# Substitutions in a minibinder against a CdiI immunity domain protein

The target is a CdiI immunity protein domain-containing protein from Agarivorans sp. Toyoura001. Its binding site spans helices and adjoining loops, and the binder is an 88-residue minibinder.

Target sequence: MSDKLLRYFMRTYFHQDWMEEFTSATDVVRDFALNESKDTVRGLISEINVLLASETISERYLIEIGGNYSPEVDGLSASEWLEAILAQVEKSEISQNQEQ

Starting binder sequence: MSEEEVILLYKLDVIEDLRKLFSRFGLGDVDIRIEAEEEDGDEEYTVEIEVKGMPPEQKPEIYRELRKLAHNLAQKINKLVTIEIRNV

Here is the predicted structure of the unmutated complex.
Amino acid sequence: MSDKLLRYFMRTYFHQDWMEEFTSATDVVRDFALNESKDTVRGLISEINVLLASETISERYLIEIGGNYSPEVDGLSASEWLEAILAQVEKSEISQNQEQ
Amino acid sequence: MSEEEVILLYKLDVIEDLRKLFSRFGLGDVDIRIEAEEEDGDEEYTVEIEVKGMPPEQKPEIYRELRKLAHNLAQKINKLVTIEIRNV
Repeated sequence: MSDKLLRYFMRTYFHQDWMEEFTSATDVVRDFALNESKDTVRGLISEINVLLASETISERYLIEIGGNYSPEVDGLSASEWLEAILAQVEKSEISQNQEQ
Repeated sequence: MSEEEVILLYKLDVIEDLRKLFSRFGLGDVDIRIEAEEEDGDEEYTVEIEVKGMPPEQKPEIYRELRKLAHNLAQKINKLVTIEIRNV
């Protein structure tokens, strides 16, 4: 099971100064979805879907993934955070498709 | 050229690009290292950066460019690369 892109996302976007760059965890996801290549974004979606299907996601797993964001501070479980990432990526794709 | 030698050349290129990036923002007091650790039978790389005095208004652009450089390295060597910054 690959989690390379989730580790990249969490460690690189939720850096020590992330709240100076972004206003919320949702804004981090939005920035990722809009500014990374489509292959990278699709790869993250694929990793998350596999992880969610495994039903083995825990808060310990996210701690080991890394980064300076704990979903607990926003009242989210580990799986709820992963689902929130998917939802925000989909919302960002809908906005891009409305540019006509 | 061996895989190890190719990876070394890409690491040196990234370090040079990082120094140019920080120099573009007037930041010359920067220490950059790229460390490797074994994870699940593969190597993971961390770009460790120590820097003084990043202006707050420039941080978003600096971090965006850092992510681009790290991701490009990751693609070239087919390994996980992440960034850790320490303000000193």

The site comprises a basic patch (K4, R7, R11), a group of aromatic and polar residues (Y8, T12, Y13, H15, Q16) and an acidic surface (D17, E20, E21, D31, E36). In the starting complex, binder helix 2 faces the acidic surface, strand 3 runs from target Y8 and R11 to D17, and strand 2 and a loop meet the basic patch.

All structures and binding effects are computed rather than measured, and may be mistaken. Each design is built on and compared with the baseline, meaning the best design up to that point.

## H71R

Binder H71, in helix 2, only grazes target Y8 and E36. The H71R variant is predicted to bind the target far more avidly than the starting design.

R71 lies against target E36 and forms a salt bridge with it, while binder R64 loses its salt bridge to target D31. Arginine is longer than histidine and more reliably charged, which probably lets it engage this carboxylate. H71R is carried forward.

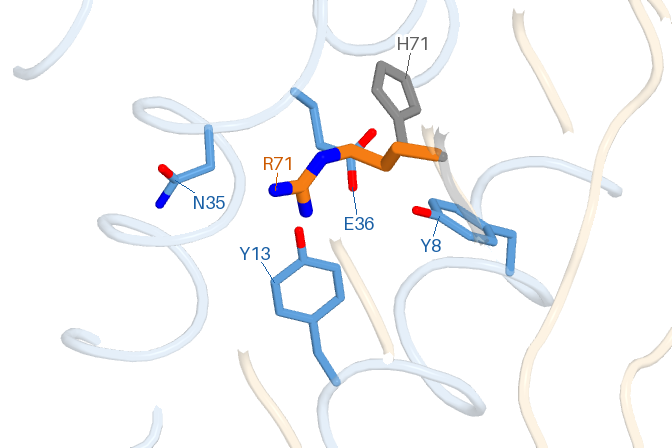
H71R near target Y8, Y13, N35 and E36, with the old binder laid onto the new pose, the old side chain gray, the new one orange and target residues blue. These views use one predicted model apiece and draw its polar contacts as dashes; the text counts only contacts that most of the models share.

## D31S and K59V

Binder D31, in strand 1, has no stable target contact, whereas K59, in helix 2, packs against and forms salt bridges with target D17 and E20. Per the model, D31S with K59V probably impairs recognition of the target.

S31 remains unengaged, and V59 keeps the packing without the salt bridges. Binder P56 gains contact with target E20, but binder Y63 loses its hydrogen bond and packing with D17. A looser hold on D17 may explain the decline, although neither substitution is isolated here. The baseline is unchanged.

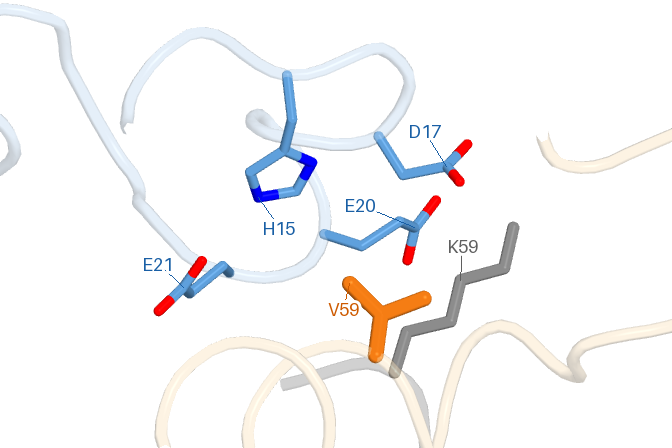
K59V with target H15, D17, E20 and E21.

## Y63P and E84K

Binder Y63, in helix 2, rests against target H15 and D17 and hydrogen-bonds to D17. E84, in strand 3, forms a salt bridge with target R11. Predicted affinity for the Y63P and E84K variant falls sharply.

The binder can no longer be placed reliably on the target. Proline may disrupt the helix, and lysine may be repelled by R11, so either could be responsible. Neither is kept.

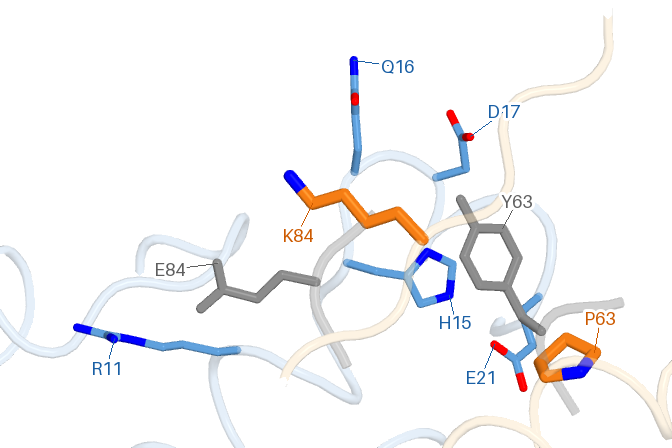
Y63P and E84K with target R11, H15, Q16, D17 and E21.

## K59E and I85Y

K59E reverses the charge of the binder lysine paired with target D17 and E20, and I85Y enlarges a strand 3 residue that brushes target Q16. The predicted effect on binding, judged against the baseline, is a large reduction.

No dependable arrangement of the complex emerges. A glutamate facing target carboxylates is plausibly repelled, but the bulky tyrosine may also contribute. The design is set aside.

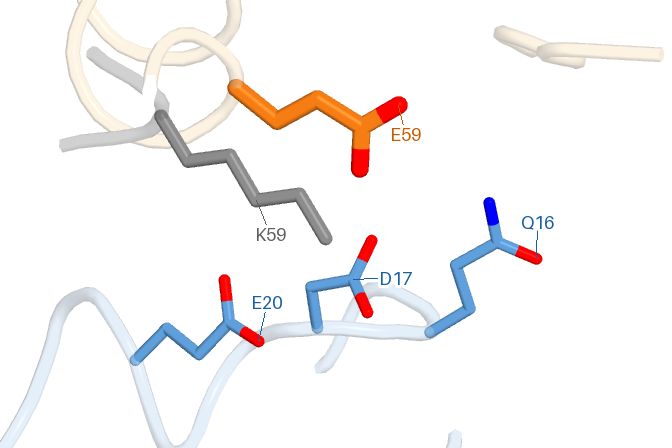
K59E with target Q16, D17 and E20.

## I83Q and E84D

In binder strand 3, I83 makes a backbone hydrogen bond to target T12, and E84 pairs with target R11. The I83Q and E84D variant is expected to bind far less avidly than the baseline.

The binder adopts a different pose, in which neither new residue holds a lasting target contact. Polar glutamine may unsettle the strand, and the shorter aspartate may fall short of R11, but their effects cannot be separated. Both are dropped.

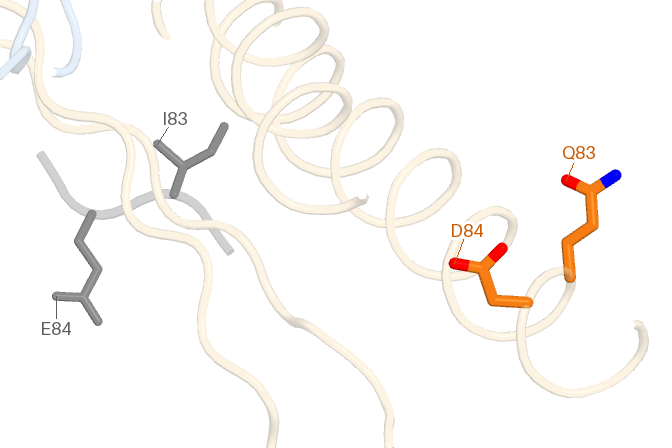
I83Q and E84D, with the old binder laid onto the new pose.

## I83L

I83L replaces binder I83, whose backbone bonds to target T12, with its isomer. Per the model, the substitution probably enhances recognition of the target.

L83 retains the backbone hydrogen bond and also packs against T12, and binder R71 gains a hydrogen bond to target Y13. Leucine branches farther from the backbone, which may give a closer fit while keeping the position hydrophobic. I83L joins H71R in the baseline.

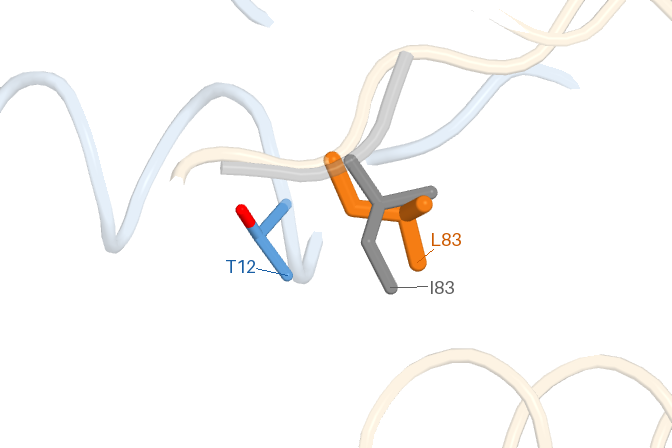
I83L with target T12.

## R64Q

Binder R64, in helix 2, now has only marginal contact with target E21. Predicted affinity for the R64Q variant stays about the same.

Q64 is similarly peripheral. The salt bridge from position 64 to target D31 is already absent in the baseline, so removing the charge probably costs little. R64 is retained.

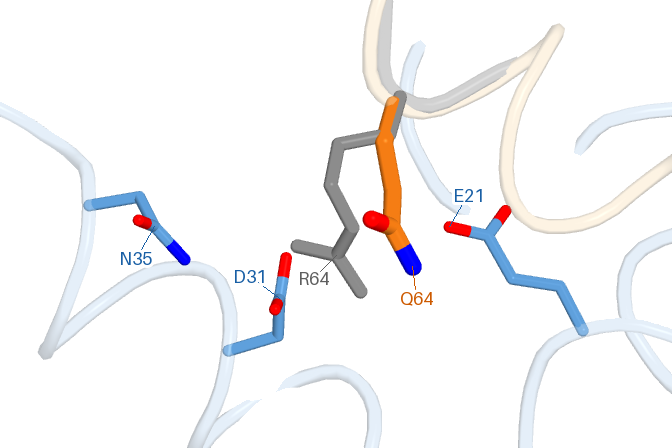
R64Q with target E21, D31 and N35.

## Y63H and R71S

In binder helix 2, Y63 contacts target H15 and D17, while R71 hydrogen-bonds to target Y13 and pairs with E36. The modelled effect of Y63H with R71S is a large reduction in binding.

H63 stays against H15 but loses D17, and S71 makes no persistent contact. A new salt bridge between binder D42 and target K4 does not compensate. Given the earlier gain from H71R, losing the arginine is a plausible cause, though this design does not isolate it. The baseline stands.

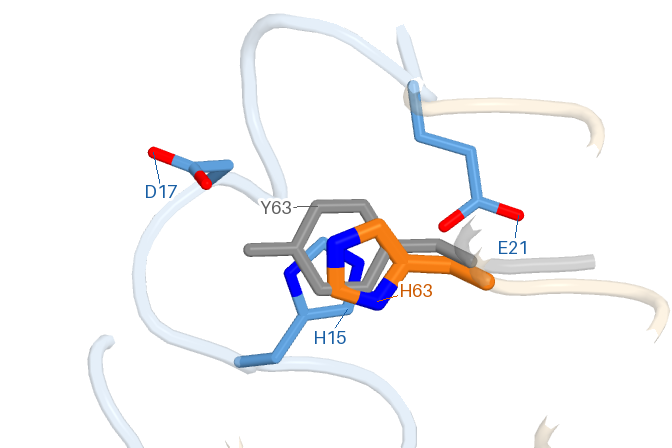
Y63H with target H15, D17 and E21.

## R71Y

R71Y puts an aromatic ring in place of the binder arginine that engages target Y13 and E36. The variant is predicted to bind far less avidly than the baseline.

Y71 merely skims target E36 and S37, with neither the salt bridge nor the hydrogen bond. A large neutral side chain apparently cannot stand in for a flexible cation here, and the substitution is discarded.

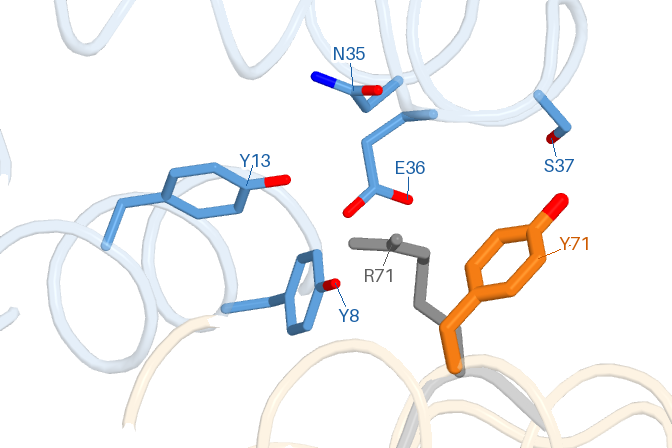
R71Y with target Y8, Y13, N35, E36 and S37.

## R71L

R71L exchanges the same arginine, the partner of target Y13 and E36, for an aliphatic residue. Per the model, it probably impairs recognition of the target.

L71 makes glancing contact with target Y8, N35 and E36, and binder L80 gains packing against target L5. That packing may be why the loss is smaller than with tyrosine, but the missing charge is again the likely cost. R71 stays.

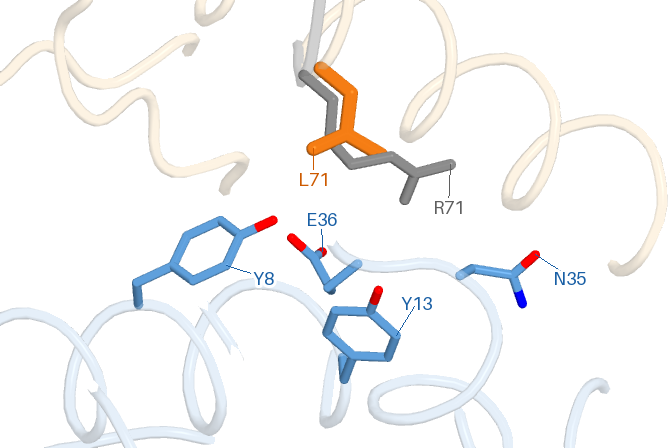
R71L with target Y8, Y13, N35 and E36.

## E39I

Binder E39, in strand 1, forms a salt bridge with target R7. Predicted affinity for the E39I variant is essentially unchanged.

I39 scarcely reaches R7, and the salt bridge is gone. It may be dispensable because binder E44 also pairs with R7. The substitution is not adopted.

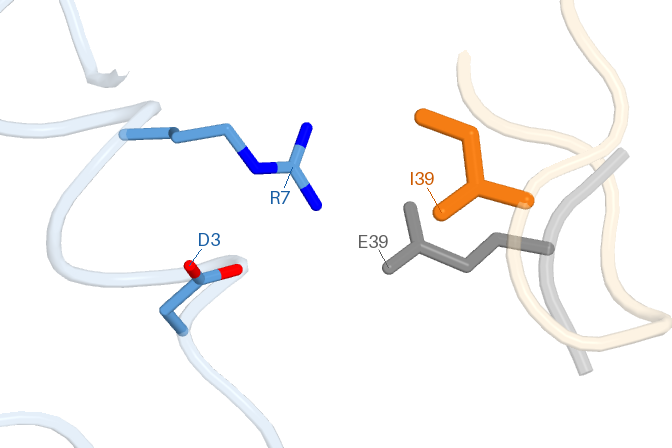
E39I with target D3 and R7.

## R64M

R64M places a nonpolar side chain where binder R64 lightly touches target E21. Its computed effect on binding, judged against the baseline, is neutral.

M64 has the same faint contact. Together with R64Q, this suggests that position 64 contributes little, whether charged, polar or nonpolar. The baseline keeps R64.

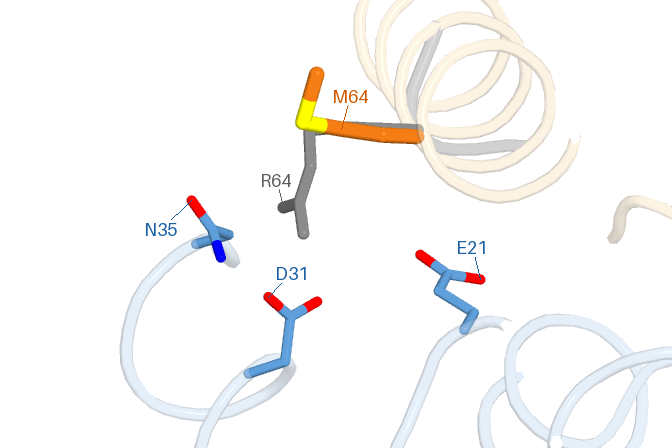
R64M with target E21, D31 and N35.

## N87R

Binder N87, in strand 3, makes a backbone hydrogen bond to target Q16 and also hydrogen-bonds to D17. The N87R variant is expected to bind far less avidly than the baseline.

R87 keeps the backbone bond, packs against Q16 and D17, and forms a salt bridge with D17, while binder R71 loses its hydrogen bond to target Y13. The local contacts look favorable, and the changes do not readily explain so large a decline. N87 is retained.

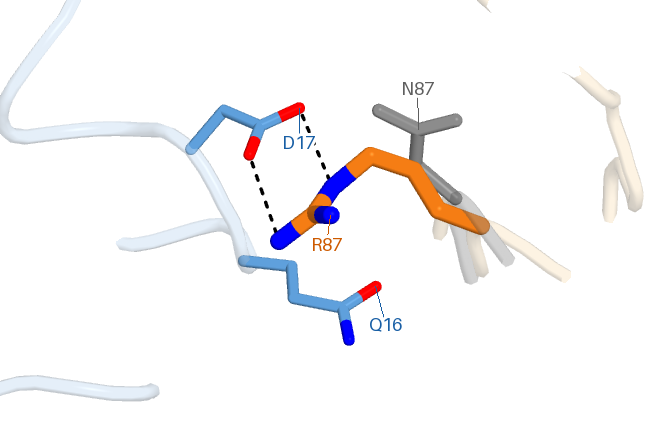
N87R with target Q16 and D17.

## K59V and Y63H

Binder K59 forms salt bridges with target D17 and E20. One helical turn away, Y63 lies against target H15 and D17 and hydrogen-bonds to D17. Per the model, K59V with Y63H probably enhances recognition of the target.

V59 packs against D17 and E20 without salt bridges, and binder P56 gains contact with E20. H63 gives up D17 but both packs against and hydrogen-bonds to H15. Each substitution appears earlier in a poorer design with a different partner. Histidine may suit V59 because it has its own bond to H15, whereas tyrosine loses D17 in the earlier V59 design. Both substitutions enter the baseline.

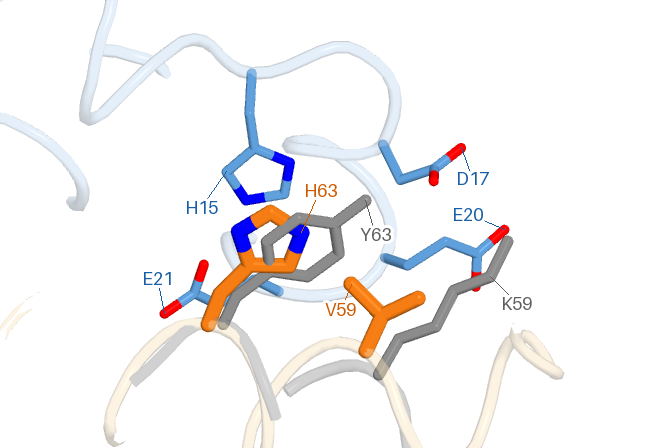
K59V and Y63H with target H15, D17, E20 and E21.

## H63Y

H63Y restores tyrosine where binder H63 packs against and hydrogen-bonds to target H15, leaving V59 in place. Predicted affinity goes down.

Y63 still touches H15 but forms no hydrogen bond to it and does not recover D17. This design isolates position 63: alongside V59, histidine is preferred, probably for its bond to H15. H63 stays.

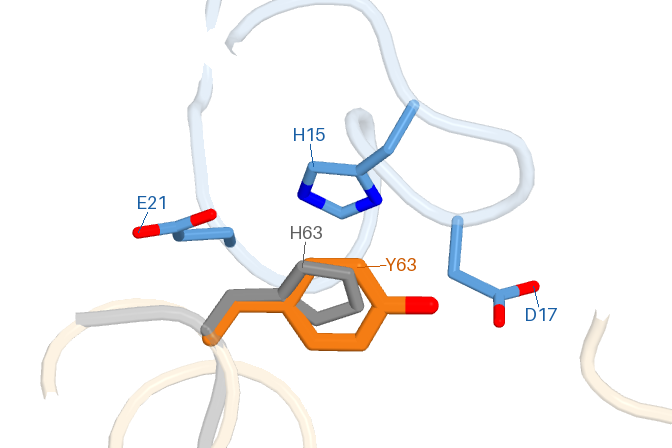
H63Y with target H15, D17 and E21.

## T82I

Binder T82, in strand 3, sits against target Y8 and R11. The predicted effect of T82I on binding is a reduction.

I82 keeps those contacts and extends to target R7, while binder E44 loses its packing against target K4. The larger, nonpolar side chain may fit less well among these charged residues, although the contacts do not settle the cause. T82 is kept.

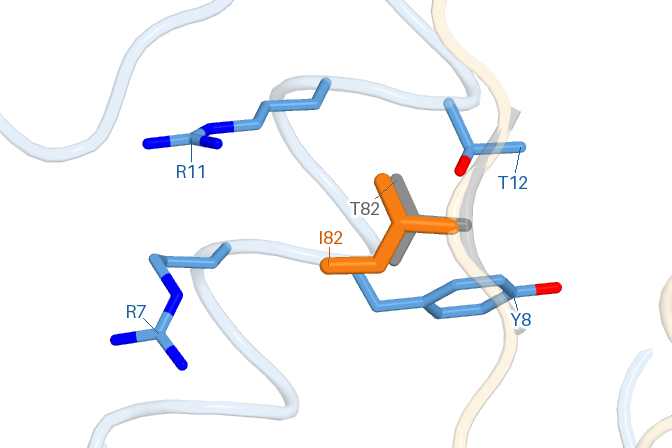
T82I with target R7, Y8, R11 and T12.

## L80V and E84T

Binder L80, in a loop, packs against target K4 and Y8, and E84 forms a salt bridge with target R11. The L80V and E84T variant is predicted to bind less avidly than the baseline.

V80 retains its partners, and T84 touches R11 without a salt bridge. Binder E44, P56 and T82 lose packing against target K4, E20 and Y8, respectively. The lost charge pair and shorter side chains may loosen the interface, but neither substitution can be singled out. Neither is carried forward.

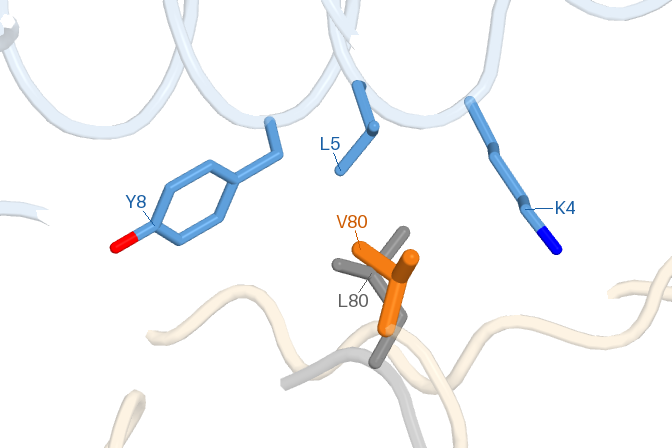
L80V with target K4, L5 and Y8.

## I85V

Binder I85, in strand 3, has only slight contact with target Q16. Per the model, I85V probably leaves recognition of the target intact.

V85 brushes Q16 in the same way. Both residues are beta-branched and suit a strand, and the extra carbon seems to add little at the interface. The baseline keeps I85.

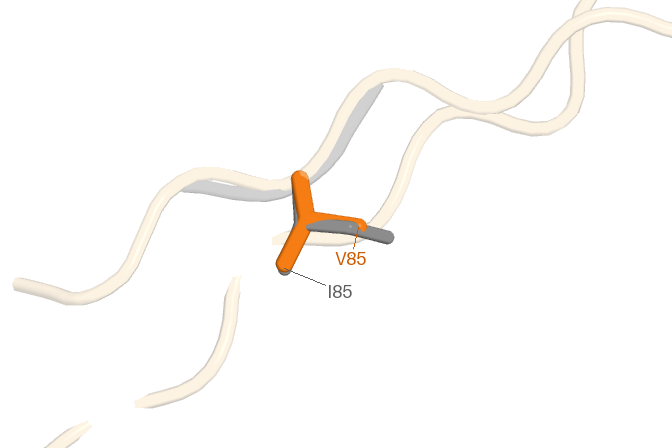
I85V, with no target residue near enough to be drawn.

## P56K

Binder P56, in helix 2, rests against target E20. Predicted affinity for the P56K variant stays about the same.

K56 also packs against E20 but forms no salt bridge, which may be why the added charge brings no clear gain. P56 is retained.

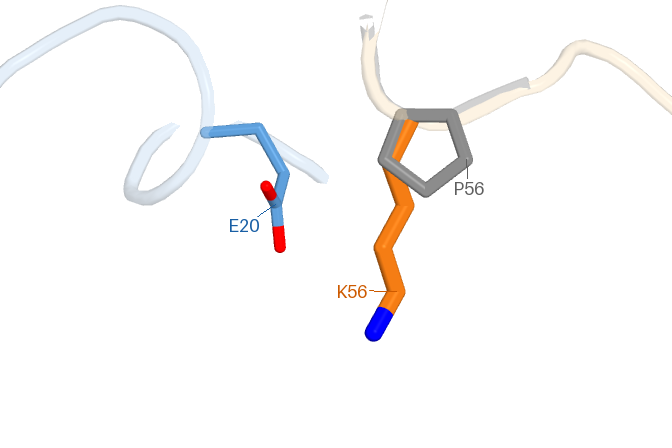
P56K with target E20.

## The final design and what the target favors

The best design overall carries K59V, Y63H, H71R and I83L. It is predicted to bind far better than the starting design, and its interface is modelled with confidence.

Final binder sequence: MSEEEVILLYKLDVIEDLRKLFSRFGLGDVDIRIEAEEEDGDEEYTVEIEVKGMPPEQVPEIHRELRKLARNLAQKINKLVTLEIRNV

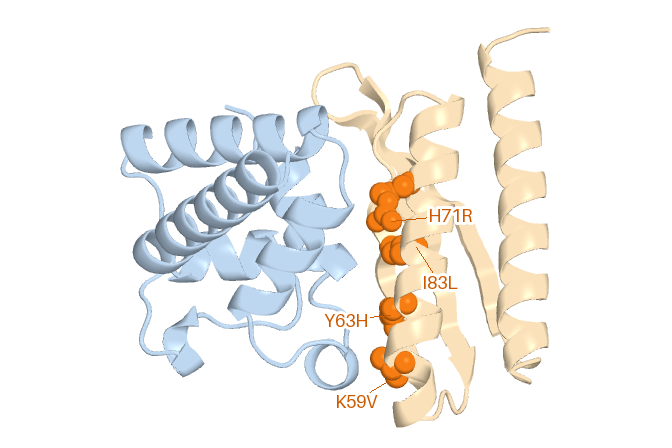
The whole final complex, with the target pale blue, the binder pale orange and side chains that differ from the start as orange spheres.

On binder helix 2, the predictions most clearly favor arginine at position 71, where it pairs with target E36 and outperforms histidine, tyrosine and leucine. They also favor V59, against target D17 and E20, in combination with H63, which hydrogen-bonds to target H15. Binder R67 packs against target T12 and Y13 and pairs with E21 and D31, binder P60 touches E21, and binder E44 in strand 2 meets K4 and R7. These positions are never varied, so their importance is inferred from contacts alone.

Along binder strand 3, the predictions favor a small polar threonine at 82 against target Y8 and R11, leucine at 83 against T12, and asparagine at 87 beside Q16 and D17. Glutamate at 84, paired with target R11, and leucine at loop position 80 also appear worth keeping, though they change only in combined designs. Binder positions 39, 56, 64 and 85 tolerate the substitutions tried.

The predictions disfavor removing the charge at binder position 71 and, less certainly, placing proline at 63, an acid at 59 or a polar residue at 83. They also do not reward added contacts as such: arginine at 87 and isoleucine at 82 touch more of the target, yet both lower predicted affinity.